User: An aspartate on a helix of this SinR family protein from Acinetobacter faces an arginine and a lysine of an antibody Fv. I want to follow swaps around that site.

The target is: MNFLIIYNTPHKQNLIEIDKLIQDFEIFQRINESSWIVHSENSATLIKNELSNRMGISDSILVFEITRKWAVANAIDLGDWLEHNQ

The starting Fv is: VH: QVQLVQSGAEVKKPGSSVKVSCKASGGLFISMTIGWVRQAPGQGLEWVGSVSAANGKTNYARKFQGRVTITADKSSNIAYMELTSLRFEDTAVYYCARIKFQRLPPGARKRWKVKTVWGQGTTVTVSS VL: QSALTQPPSASGSPGQSVTISCTGTYNDVEDMDTVSWYQQHAGKVPKLMIFEVSKRPSGVPDRFSGSKSGNTASLTVSGLQAEDEADYYCSSVLLKTRQMVFGGGTKLTVL

Structure prediction before any mutation:
Amino acid sequence: MNFLIIYNTPHKQNLIEIDKLIQDFEIFQRINESSWIVHSENSATLIKNELSNRMGISDSILVFEITRKWAVANAIDLGDWLEHNQ
Amino acid sequence: QVQLVQSGAEVKKPGSSVKVSCKASGGLFISMTIGWVRQAPGQGLEWVGSVSAANGKTNYARKFQGRVTITADKSSNIAYMELTSLRFEDTAVYYCARIKFQRLPPGARKRWKVKTVWGQGTTVTVSS
Amino acid sequence: QSALTQPPSASGSPGQSVTISCTGTYNDVEDMDTVSWYQQHAGKVPKLMIFEVSKRPSGVPDRFSGSKSGNTASLTVSGLQAEDEADYYCSSVLLKTRQMVFGGGTKLTVL
Repeated sequence: MNFLIIYNTPHKQNLIEIDKLIQDFEIFQRINESSWIVHSENSATLIKNELSNRMGISDSILVFEITRKWAVANAIDLGDWLEHNQ
Repeated sequence: QVQLVQSGAEVKKPGSSVKVSCKASGGLFISMTIGWVRQAPGQGLEWVGSVSAANGKTNYARKFQGRVTITADKSSNIAYMELTSLRFEDTAVYYCARIKFQRLPPGARKRWKVKTVWGQGTTVTVSS
Repeated sequence: QSALTQPPSASGSPGQSVTISCTGTYNDVEDMDTVSWYQQHAGKVPKLMIFEVSKRPSGVPDRFSGSKSGNTASLTVSGLQAEDEADYYCSSVLLKTRQMVFGGGTKLTVL
């Protein structure tokens, strides 16, 4: 399953820490500084819980399961990722 | 940075069981593969098996099939290796290792990058 | 039987170079790209010396080098020193099964 992860924070160091954790997924793609897509067999809830263990009080995290129906524009790298990672 | 801390040394009698723990800190445990490798005194390194913390899928070396159980507890970030029906030749240092598999982008020469981090080892002595 | 074959021993005098081979019998090309080399002194844990065929971790001297040709990886220890006397193991990961495999080890003696 593929998941969209969005992490909102006023603190750039928290984004750096989350990005390091995201890199532990075998298959991931950065969308921008605060959002990623990952491939995982874990639930959205478990992914959220594990990524939020050191979450700051002003931070928020969203985890959405992505279906096989997607569309992209001006995002060739993301389109390639989605095509190759079911 | 991922660190693995193993449980302490064990002295066991033949025919008994041992369960060695491997606690992971740093990194994302739910994405880890935890492997187990042993080394008997004066011998080389030997693969025991592994577990994927993501789905609990295991791979056991044929030599240990039927005697080894490897598990991962996502709630505690601990992997376990249990070896039953212990024999004198099971005396060894047992290591856990985190094996990180990372898929490289399409078009790269190779498809996978693999990195390994080791625990400190747990001595298991099987003695009468 | 080990999927990786190493010579059981190697030796050299101080200042010389020694090369230890590690040959995969059934490894795919990509499996051999995962080769690591470990140094182990008696009574110590294995220490990573080389990963991804030729890369050195921080703190490992550049006199330790790795290479690959076909299904054979090589560890070269140049400028041999007394403290290099140890057992050396190669390893790889079989990507299809996700298992680690090890060579039988090479005892390096410094004469």

Model: That is target D24, with E26 nearby and a greasier patch around F25, L46 and I47. Numbering runs sequentially along each chain; antibody residues carry VH or VL, and unprefixed ones are the target's. All structures and outcomes here are predictions, so real binding may differ.

User: VH R98 forms a salt bridge with D24, and VL R98 with E26. Is VH R98L + VL R98N predicted to bind worse than the starting baseline?

Model: Yes, far worse, and no reliable pose emerges. Neither leucine nor asparagine can pair with a carboxylate as arginine does, so lost charge is the likely cause, though this design cannot apportion it between the swaps.

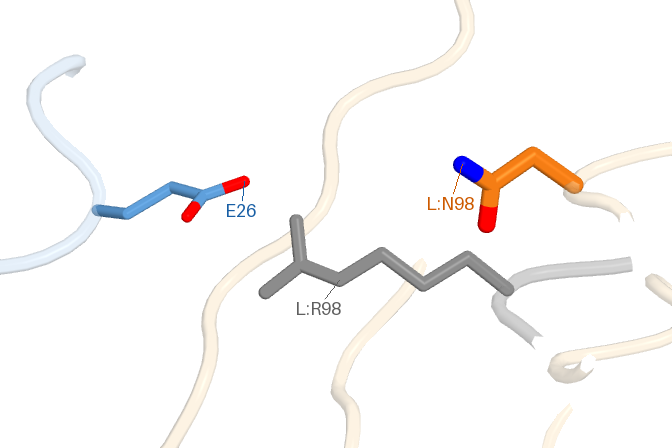
VL R98N beside target E26, with the old side chain gray, the new one orange and target residues blue. Each close-up shows one of several predicted models, with close polar atoms joined by dashes; the text goes by what most predictions agree on, which may be fewer bonds.

User: VH Q102 hydrogen-bonds to the Q23 backbone and rests against F28. Up, down or flat for VH Q102F?

Model: Down, in the prediction. The phenylalanine only grazes Q23 and E26. VH K100 now leans on D24 and VH W112 on I27, but that apparently fails to make up for a ring that cannot hydrogen-bond to backbone.

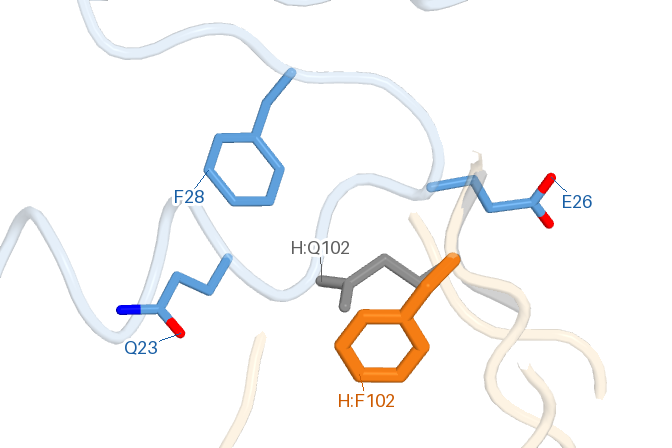
VH Q102F with target Q23, E26 and F28.

User: VH G27 brushes L21 and D24, while VH K100 bonds to the Q23 backbone and pairs with D24. Following VH G27H + VH K100A, how does binding compare?

Model: It is expected to be much weaker, with no trustworthy placement. Alanine removes a charge partner of D24, and histidine may crowd a spot that held only glycine. Either could be responsible.

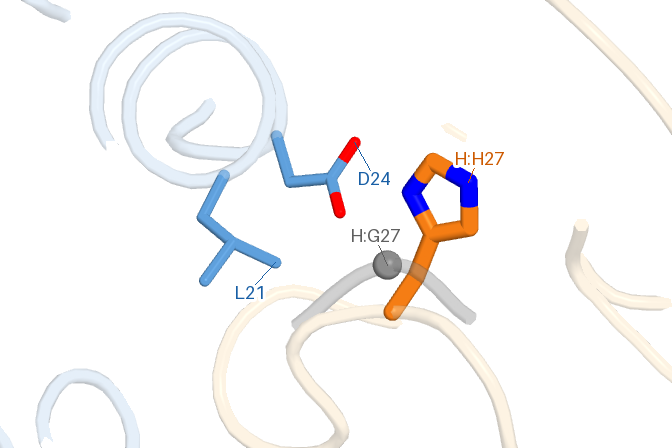
VH G27H with target L21 and D24.

User: Back to VH Q102, with its Q23 bond and F28 contact. Tell me what VH Q102H does to affinity.

Model: It leaves predicted affinity about unchanged, so the glutamine stays. Histidine still lies against F28 and bonds to the backbone of E26 instead. Compared with phenylalanine, this suggests a ring is acceptable if it can hydrogen-bond.

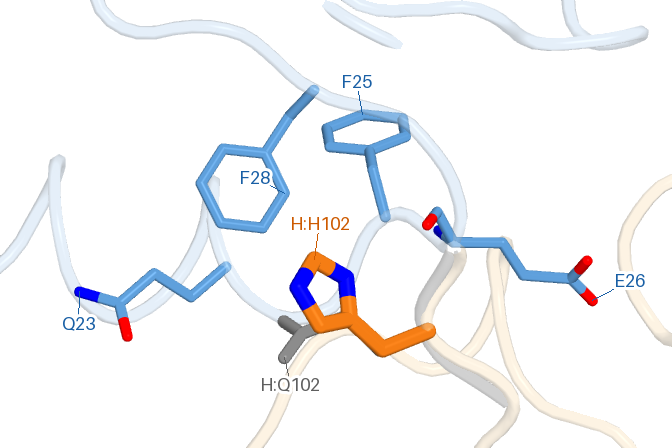
VH Q102H with target Q23, F25, E26 and F28.

User: Does VH K100Y, replacing the lysine that holds D24 and the Q23 backbone, bind worse than the baseline?

Model: Yes, it is modelled as worse. Tyrosine sits against D24 without the salt bridge or the Q23 bond. VH S31 gains contact with D24, while VH I30 loses its backbone bond to N42. Bulk seems a poor substitute for positive charge here.

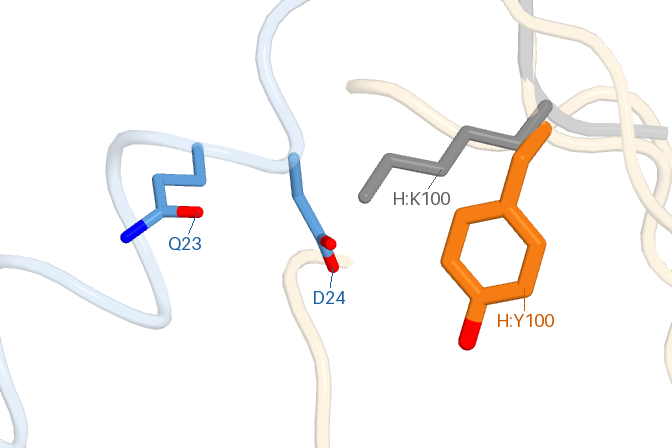
VH K100Y with target Q23 and D24.

User: VH L28, in CDR-H1, nestles against D24, F25 and E50, and its backbone bonds to D24. Which way does VH L28N move binding?

Model: Sharply down, by prediction, and the complex has no dependable pose. Asparagine is close to leucine in size but polar, so the position probably needs a hydrophobic side chain to cover F25 and its neighbors.

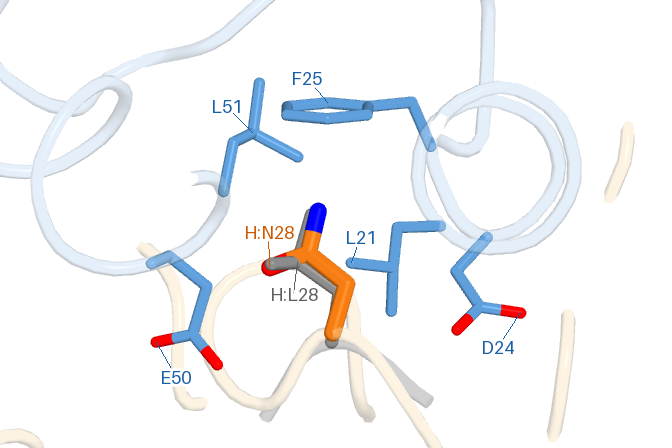
VH L28N with target L21, D24, F25, E50 and L51.

User: VH P106, in CDR-H3, touches H84. How does VH P106E compare with the baseline?

Model: It is expected to bind comparably and is not kept. The glutamate finds no lasting partner, which suggests that the H84 contact contributes little.

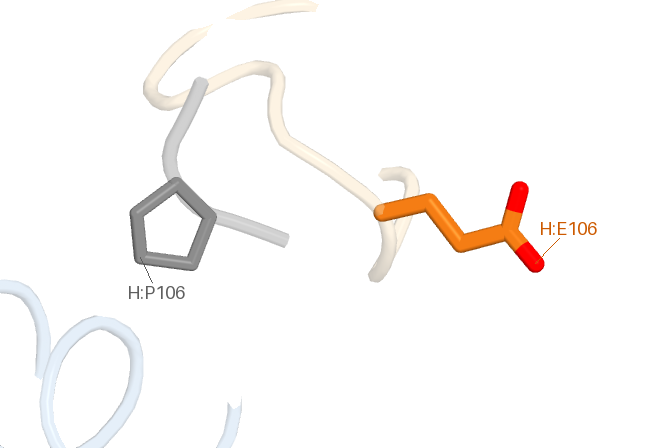
VH P106E, with the old binder laid onto the new pose and no target residue near enough to draw.

User: VH M32 has no consistent target contact, and VH Q102 still meets Q23 and F28. What does VH M32F + VH Q102N do to affinity?

Model: It raises predicted affinity, and this design becomes the baseline. The asparagine bonds to the backbone of both Q23 and F25, the phenylalanine skims D24, and VH S31 settles against D24. The shorter amide may fit that backbone better, but neither swap appears alone, so the credit belongs to the pair.

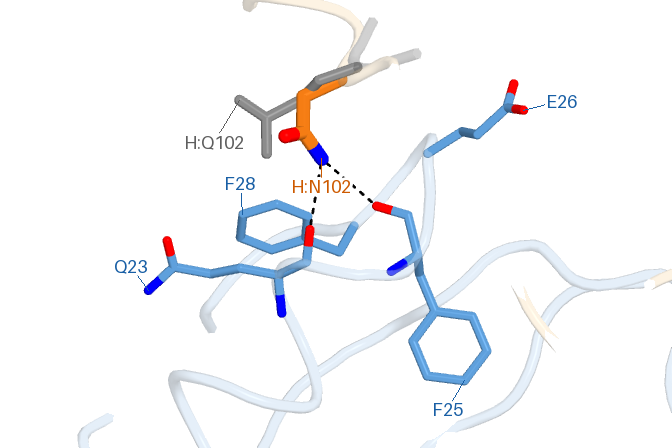
VH Q102N with target Q23, F25, E26 and F28.

User: VH F101 lies against E26. Is VH F101D a worse binder than the new baseline?

Model: Yes, the prediction is far worse, with no credible binding geometry. The swap removes a broad packing surface and would put a negative charge beside a glutamate; both plausibly hurt.

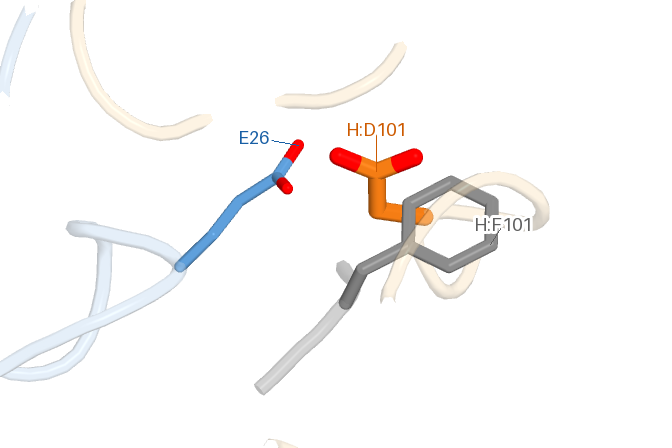
VH F101D with target E26, the variant laid onto the earlier design's pose.

User: VH N55 touches and hydrogen-bonds to E41, and VH W112 only just reaches E26. Up, down or flat for VH N55D + VH W112R?

Model: Far down in the computed result, without a convincing pose. Aspartate could repel E41, and losing tryptophan could unsettle the shape of CDR-H3. These explanations cannot be separated here.

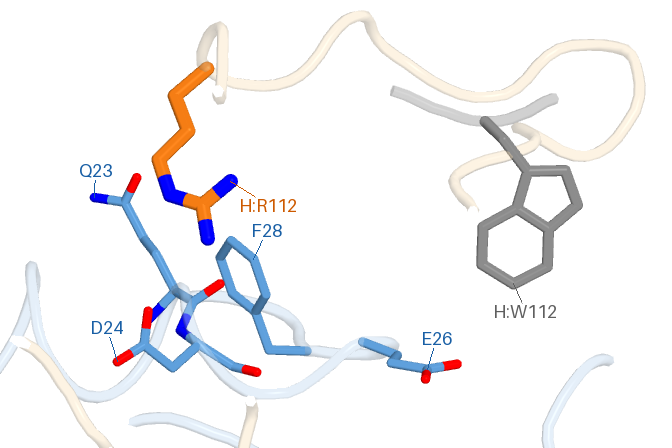
VH W112R with target Q23, D24, E26 and F28, the variant laid onto the earlier design's pose.

User: VL R98 pairs with E26. Following VL R98V, how does the design compare?

Model: It is predicted to bind worse. Valine makes no stable contact with the target. VH R103 takes over the salt bridge to E26, but VH K100 loses its own to D24. The CDR-L3 arginine appears to support a charge network that a neighbor cannot fully restore.

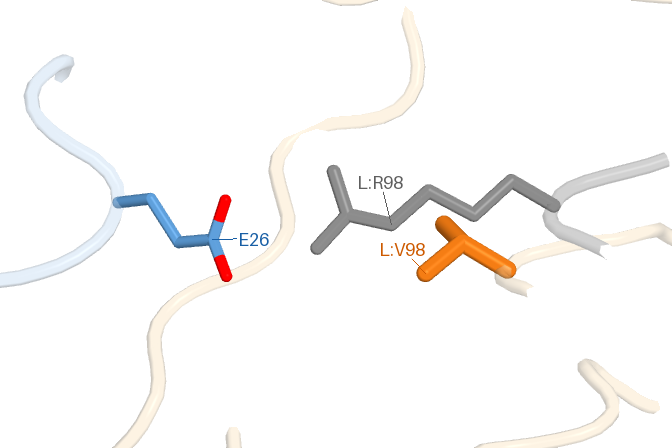
VL R98V with target E26.

User: VH R98 pairs with D24. Tell me what VH R98Y does to affinity.

Model: It lowers the expected affinity. Tyrosine hardly reaches D24, and VH I30 loses its backbone bond to N42, as it does with VH K100Y. Each arginine at position 98 thus seems to matter in its own right, consistent with the steep fall when both are replaced.

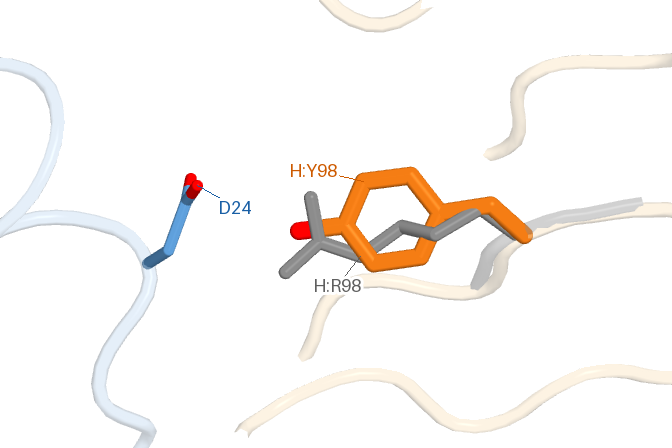
VH R98Y with target D24.

User: VH A54, in CDR-H2, makes glancing contact with E41 and N42. Does VH A54D bind worse than the baseline?

Model: No, it is predicted to bind better and is carried forward. The aspartate tucks against S40 and E41, hydrogen-bonding to S40, N42 and the E41 backbone, although VH N55 gives up its bond to E41. An acid next to E41 looks unpromising, but this loop offers hydrogen-bond donors that alanine's side chain cannot use, and they probably outweigh any repulsion.

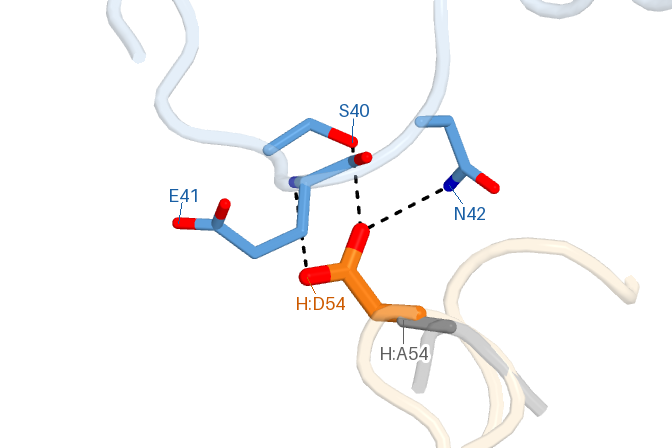
VH A54D with target S40, E41 and N42.

User: VH S31 now rests on D24 and F25. Which way does VH S31V take binding?

Model: Up, according to the prediction, making this the baseline. Valine touches the same residues, probably offering F25 a better nonpolar surface. VH D54 also gains a bond to the N42 backbone while no longer pressing against E41.

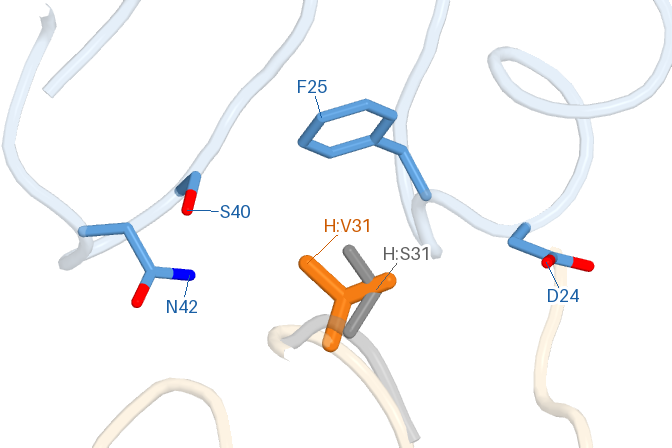
VH S31V with target D24, F25, S40 and N42.

User: VH L28 keeps its backbone bond to D24 and contacts D24, F25, E50 and L51. VH N102 bonds to the Q23 and F25 backbone. How does VH L28V + VH N102I compare?

Model: It is modelled to bind worse, so the baseline stands. Valine keeps the backbone bond and most of the packing, trading L51 for L21. Isoleucine loses the hydrogen bonds and merely brushes E26, while VH R98 and VH K100 gain bonds to the backbone of D24 and Q23, respectively. A nonpolar residue at VH 102 is a plausible cause, given VH Q102F, but the shorter valine may contribute.

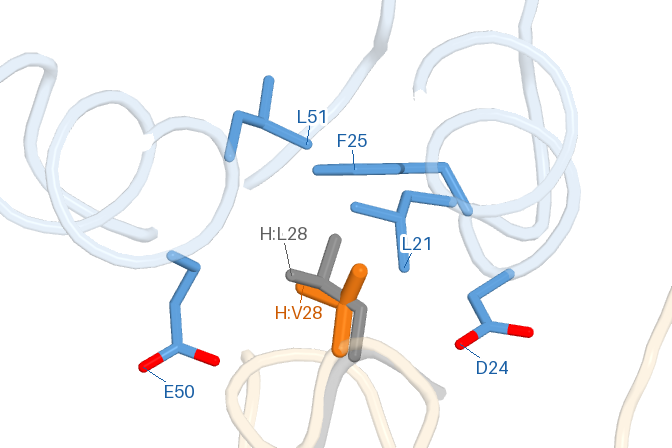
VH L28V with target L21, D24, F25, E50 and L51.

User: Which design is best overall?

Model: The one carrying VH S31V + VH M32F + VH A54D + VH Q102N. It is predicted to bind far better than the start, with a confidently modelled interface.

Its sequence is: VH: QVQLVQSGAEVKKPGSSVKVSCKASGGLFIVFTIGWVRQAPGQGLEWVGSVSADNGKTNYARKFQGRVTITADKSSNIAYMELTSLRFEDTAVYYCARIKFNRLPPGARKRWKVKTVWGQGTTVTVSS VL: QSALTQPPSASGSPGQSVTISCTGTYNDVEDMDTVSWYQQHAGKVPKLMIFEVSKRPSGVPDRFSGSKSGNTASLTVSGLQAEDEADYYCSSVLLKTRQMVFGGGTKLTVL

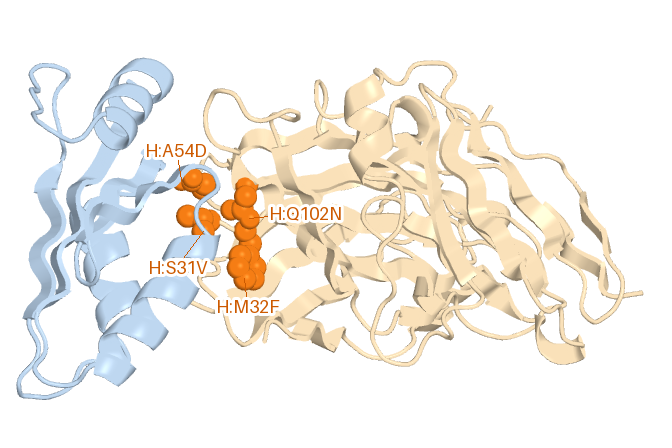
The final complex, with the target pale blue, the binder pale orange and side chains that differ from the start as orange spheres.

User: What does this target want from a binder?

Model: The predictions favor positive charge at its acids: VH R98 and VH K100 for D24, and VL R98 for E26, with aromatic VH F101 alongside. They favor hydrophobic side chains at VH L28 and VH V31 over F25, next to VH I30, which covers L46 and I47 but is never varied. Hydrogen-bonding side chains suit the exposed backbone, with asparagine at VH 102 for Q23 and F25, and aspartate at VH 54 for the S40 to N42 stretch. VH 106 seems more forgiving.

They disfavor neutralizing those basic residues, making VH 28 polar, making VH 102 nonpolar, or putting an acid at VH 101. On this acidic surface, an added carboxylate seems to help only where hydrogen-bond donors are ready to receive it.